# Minibinder design against a peptidoglycan-recognition protein

The starting design was a helical minibinder of 63 residues, set against a peptidoglycan-recognition protein from Obtectomera.

Target: MATAQIALFLVVVTVSQFRFTVADCDAVSIEKWGGSPLNRSKELSRPVKIAVVQHTVTPECSTDAECEEAVRFIREMQIKNGFDDIAQSFVVGGNGKVYEGAGWKVGAHTFRWNEKSIGISFVGDFREKLPTPQALQAAQKFLECSVGNKNLDEKYHLVGHLQLTATISPGAELQNLIETWPHWLSDVSILN

Starting design: MRTPEQEKIYDLLREFFREHGLDFTIEELRRFAAGLDEDDAEFFYQRLSALDDEAVRELIEER

Binder residues Phe24, Leu48, Leu51 and Val56 gathered around target Phe111, while Ile26, Leu29 and Tyr45 covered target Ala166. From the binder's third helix, Arg47, Ser49 and Ala50 reached target Asn81, His109 and Phe83, respectively. Target Arg112 was held by the binder's Asp53 and Leu22 backbone.

All structures, and all verdicts on binding, were computed rather than measured. Each round edited the baseline, meaning the best design up to that point.

## Round 1: L22A + R47E

The binder with L22A + R47E was predicted to bind less avidly than the baseline, and the edits were dropped. Binder Leu22, in a loop, had hydrogen-bonded through its backbone to target Arg112, and binder Arg47 had bonded to the backbone of target Asn81. The variant could not be placed reliably. Glutamate cannot replace arginine as a hydrogen-bond donor, but trimming the leucine may also have mattered.

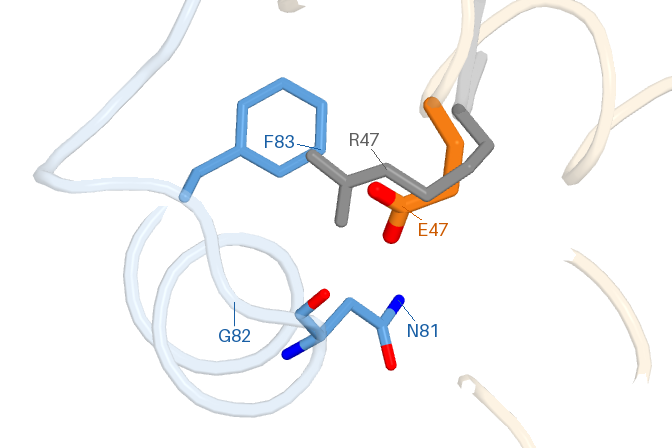
R47E beside target Asn81, Gly82 and Phe83, with the old side chain gray, the new one orange and target residues blue. In every panel, a dashed line is a polar contact in that particular model; the description keeps to bonds found in a majority of the models.

## Round 2: F43L + L51M

With F43L + L51M, the binder ended up binding better in the model and became the baseline. Neither residue at binder position 43, in helix 3, kept a consistent hold on the target. In the following loop, Met51 lay against target Phe111 as Leu51 had. Flexible methionine may fit an aromatic ring more closely, but neither edit was tested alone.

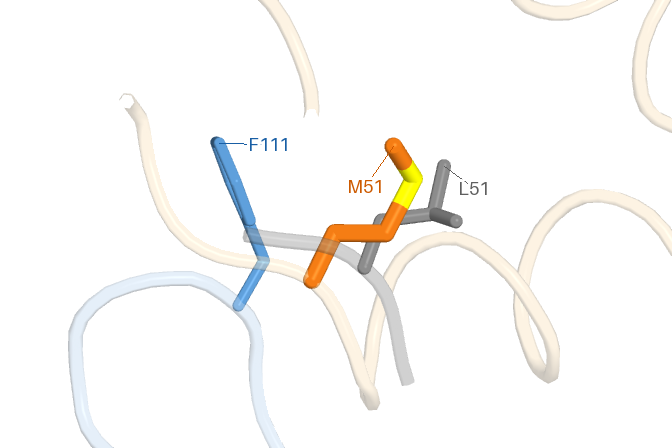
L51M beside target Phe111.

## Round 3: V56L

V56L left the binder a weaker one by prediction and was discarded. Both valine and leucine reached target Phe111 from helix 4, but binder Met51 lost its contact with that ring. The longer side chain probably crowded its neighbor.

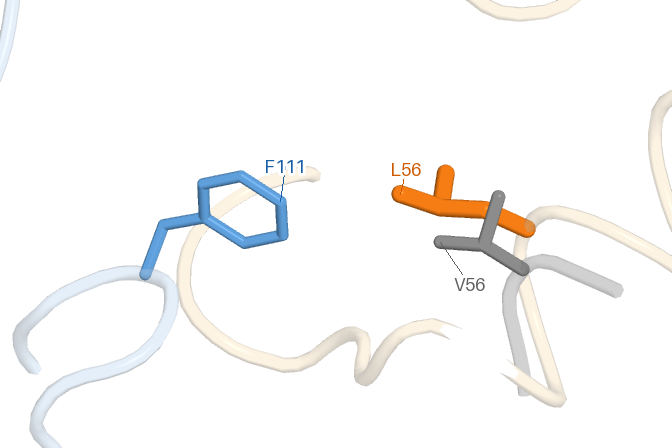
V56L beside target Phe111.

## Round 4: R47F

The binder with R47F was expected to bind more avidly than the baseline, which it replaced. Binder Arg47 had hydrogen-bonded to the backbone of target Asn81 and Gly82 and leaned on Phe83. Phenylalanine gave up those bonds and rested against Asn81 and Phe83. A nonpolar ring may suit this patch because it covers the surface without the cost of stripping water from a charge.

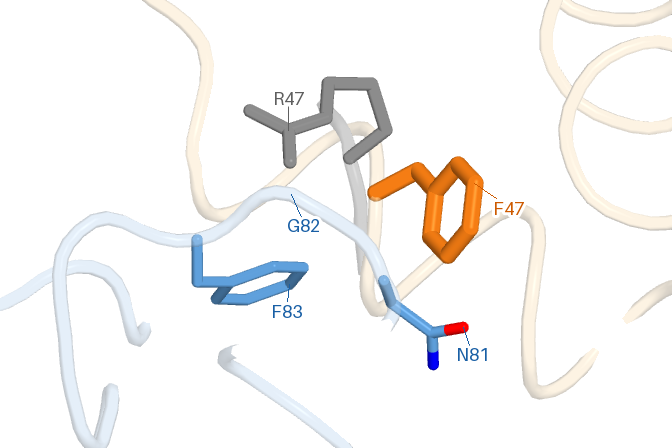
R47F beside target Asn81, Gly82 and Phe83.

## Round 5: L43V + M51N

With L43V + M51N, modelled binding ended up much worse, so the baseline stood. Binder Leu43 had grazed target Asn81, and valine made no lasting contact. Binder Asn51 only brushed target Phe111, where methionine had nestled. A short polar residue in that hydrophobic cluster was the likelier cause, although the edits were not separated.

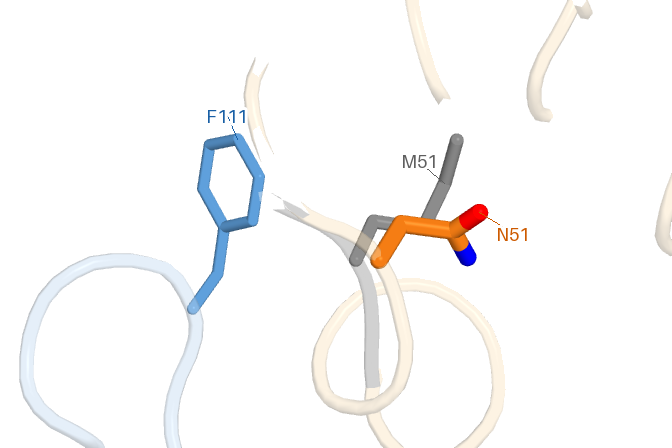
M51N beside target Phe111.

## Round 6: L29I

L29I made for a far weaker predicted binder and was rejected. From helix 2, leucine had sat against target Ala166, which isoleucine scarcely reached. Isoleucine is equally hydrophobic but branches next to the backbone, a shape that probably suited both the helix and this contact less well.

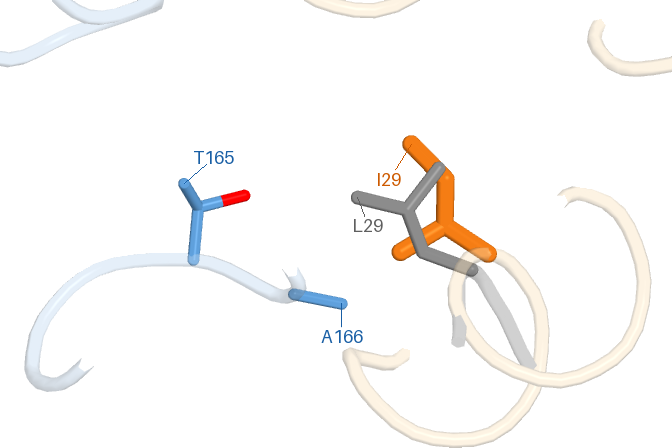
L29I beside target Thr165 and Ala166.

## Round 7: A50G + D53E

The binder with A50G + D53E was predicted to bind far less avidly, and neither edit was kept. Binder Ala50 had pressed against target Phe83, whereas glycine just skimmed Phe83 and Ala108. Binder Phe47 also lost Phe83. In helix 4, Glu53 preserved the salt bridge to target Arg112. Suspicion therefore fell on glycine, which removes a methyl group and loosens helices, though it was not tested alone.

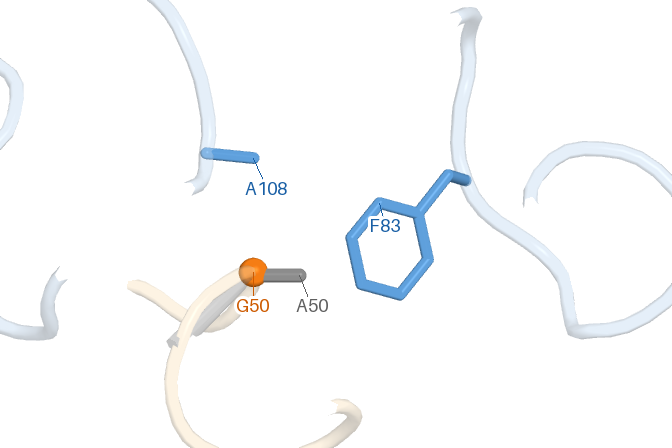
A50G beside target Phe83 and Ala108.

## Round 8: A50I

With A50I, the binder ended up binding much worse in the model, and the baseline held. Isoleucine kept contact with target Phe83 and added Ala108, but binder Ser49 switched its hydrogen bond from the backbone of target His109 to that of Ala108. The extra bulk may have nudged the helix out of position.

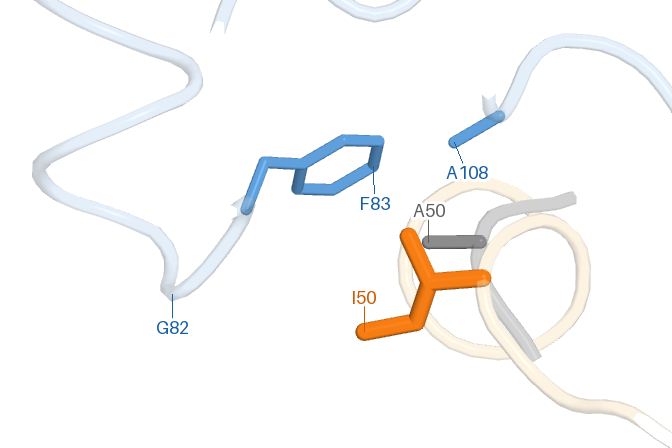
A50I beside target Gly82, Phe83 and Ala108.

## Round 9: A50W

A50W left the binder far weaker by prediction and was set aside. Tryptophan reached target Gln78 and Ala87 as well as Phe83. The wider contact did not help, perhaps because the large ring kept the binder from seating closely.

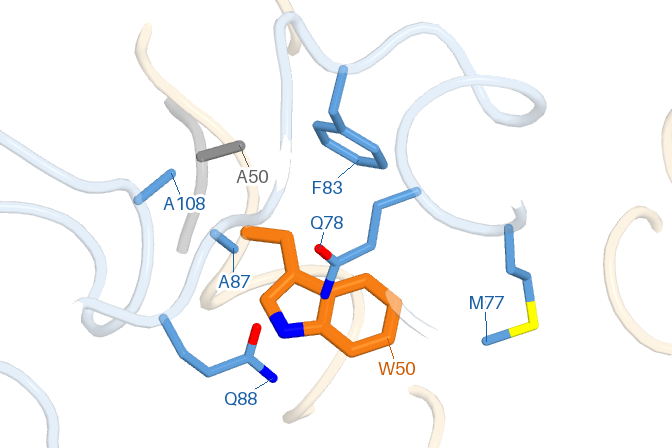
A50W among target Met77, Gln78, Phe83, Ala87, Gln88 and Ala108.

## Round 10: A50L

The binder with A50L was expected to bind far less avidly and was not retained. Leucine met target Phe83 just as alanine had, so the contacts did not explain the loss. Together with isoleucine and tryptophan, it suggested room for little more than a methyl group.

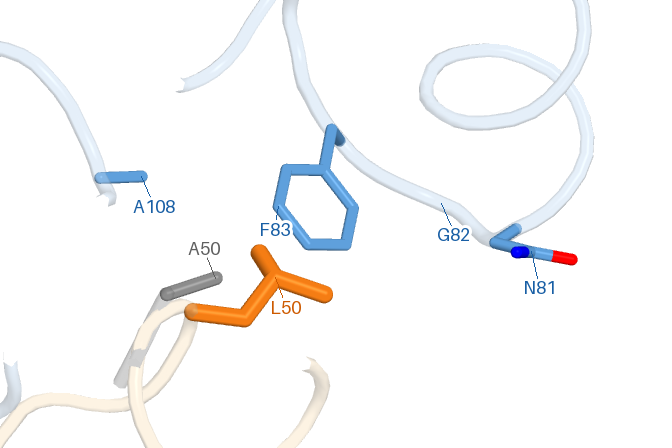
A50L beside target Asn81, Gly82, Phe83 and Ala108.

## Round 11: F47Y + L48F

With F47Y + L48F, computed binding ended up worse, leaving the baseline unchanged. Binder Tyr47 kept the contacts with target Asn81 and Phe83 and added a hydrogen bond to the Asn81 backbone. Binder Phe48 met target Phe111 as leucine had, and binder Ser49 gained backbone-to-backbone bonds with target Thr110 and Phe111. These gains left the decline unexplained.

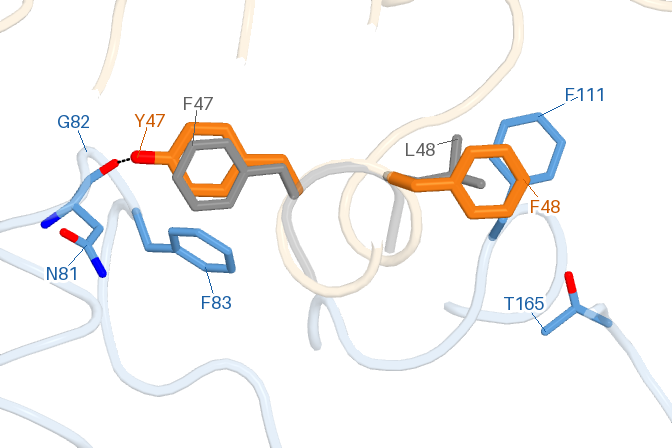
F47Y + L48F beside target Asn81, Gly82, Phe83, Phe111 and Thr165.

## Round 12: Y45N

Y45N made the binder a far stronger one by prediction, and it became the baseline. From helix 3, tyrosine had hydrogen-bonded to the backbone of target Ala166 and lain against Ala166 and Thr167. Asparagine only brushed those residues, along with His161 and Thr165.

Elsewhere, binder Arg30 gained a hydrogen bond to the backbone of target Leu162, while binder Gln6 and Phe47 lost packing against target Asn81 and Phe83, respectively. Tyrosine may have acted as a wedge whose removal let helix 2 settle against the target.

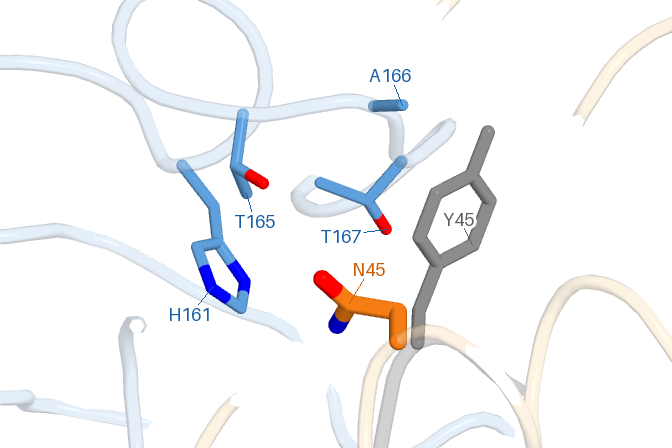
Y45N beside target His161, Thr165, Ala166 and Thr167.

## Round 13: A33F + L48V

The binder with A33F + L48V was predicted to bind less avidly, and the pair was dropped. In helix 2, Phe33 made fuller contact with target Ala166 than alanine had, and binder Asn45 gained a bond to that residue's backbone. Binder Val48 still met target Phe111, but Met51 no longer did. Binder Gln6 and Arg30 also lost hydrogen bonds to target Asn81 and Leu162, respectively. Either edit could have shifted the fit.

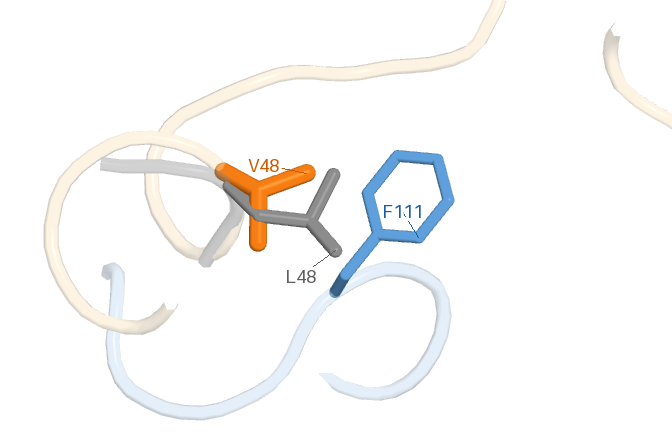
L48V beside target Phe111.

## Round 14: L22I + L29Q

With L22I + L29Q, the binder ended up binding worse in the model, so the baseline remained. Binder Ile22 kept its backbone bond to target Arg112 and added contact with Phe111. Binder Gln29 stayed against target Ala166 and hydrogen-bonded to its backbone and to Thr165. On the binder, Asp23 gained a salt bridge to target Arg112, and Ile26 gained contact with target Leu164 and Ala166.

However, binder Arg30 lost its hold on target Leu162 and Ala166. That loss, or the cost of burying a polar amide, may have outweighed the gains.

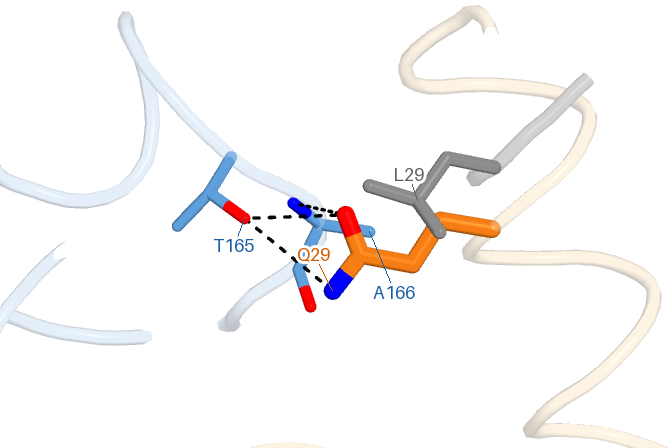
L29Q beside target Thr165 and Ala166.

## Round 15: A41K + Q46E

A41K + Q46E, both in helix 3, left a weaker predicted binder and was not carried forward. Binder position 41 had no persistent target contact either way. Where binder Gln46 had grazed target Phe83, glutamate rested against it and hydrogen-bonded to target Gln78. Binder Ile26 also gained target Leu164. The contacts offered no clear cause, though partly burying a charge may have been costly.

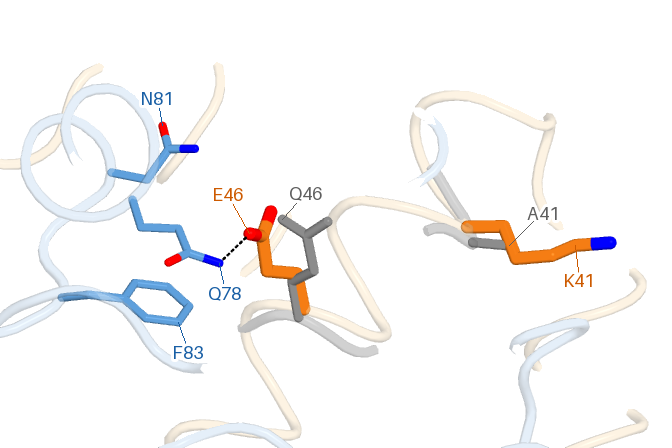
Q46E + A41K, shown with target Gln78, Asn81 and Phe83.

## Round 16: S49L

The binder with S49L was expected to bind far less avidly and was rejected. Serine had fitted against target His109 and Thr110, bonding to the His109 backbone and, through its own backbone, to Asn114. With leucine, no dependable binding arrangement emerged. The larger side chain, lacking a hydroxyl, probably could not occupy this snug polar site.

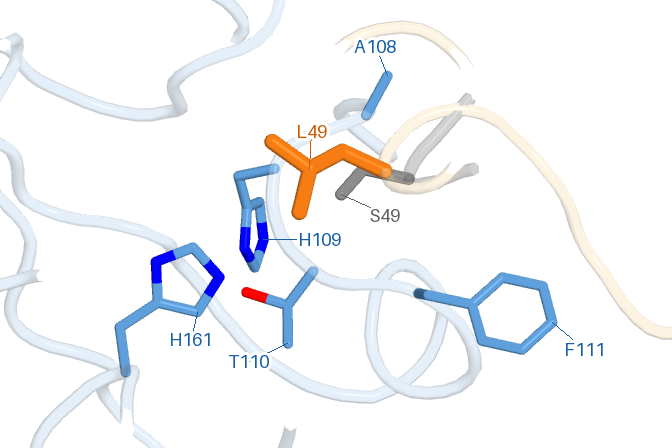
S49L beside target Ala108, His109, Thr110, Phe111 and His161.

## The final design

The best design came from round 12 and carried F43L + Y45N + R47F + L51M. It was predicted to bind far better than the start, with a confidently modelled interface.

Final design: MRTPEQEKIYDLLREFFREHGLDFTIEELRRFAAGLDEDDAELFNQFLSAMDDEAVRELIEER

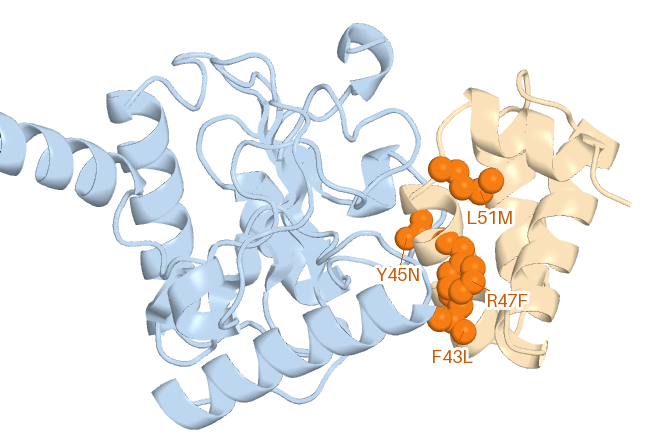
The final complex, with the target pale blue, the binder pale orange and side chains that differ from the start as orange spheres.

## What this target wants

The predictions favored a closely fitted hydrophobic cluster around target Phe111, made of binder Phe24, Leu48, Met51 and Val56. In helix 3, they favored Phe47 against target Asn81, a small hydroxyl-bearing Ser49 at target His109, and Ala50 against target Phe83. Near target Ala166, they favored Leu29, with compact asparagine rather than tyrosine at binder position 45.

Polar contacts completed the modelled interface, though they were not tested singly. Binder Gln6 met target Lys80 and Asn81, and binder Arg30 met the target Leu162 backbone. Binder Glu38 and Asp53 formed salt bridges with target Arg127 and Arg112, respectively.

The predictions argued against added bulk at binder positions 49, 50 and 56, against isoleucine at 29 and, less certainly, against glycine at 50 or asparagine at 51. They also gave little reason to pursue extra contacts for their own sake, since several variants gained hydrogen bonds and still fared worse.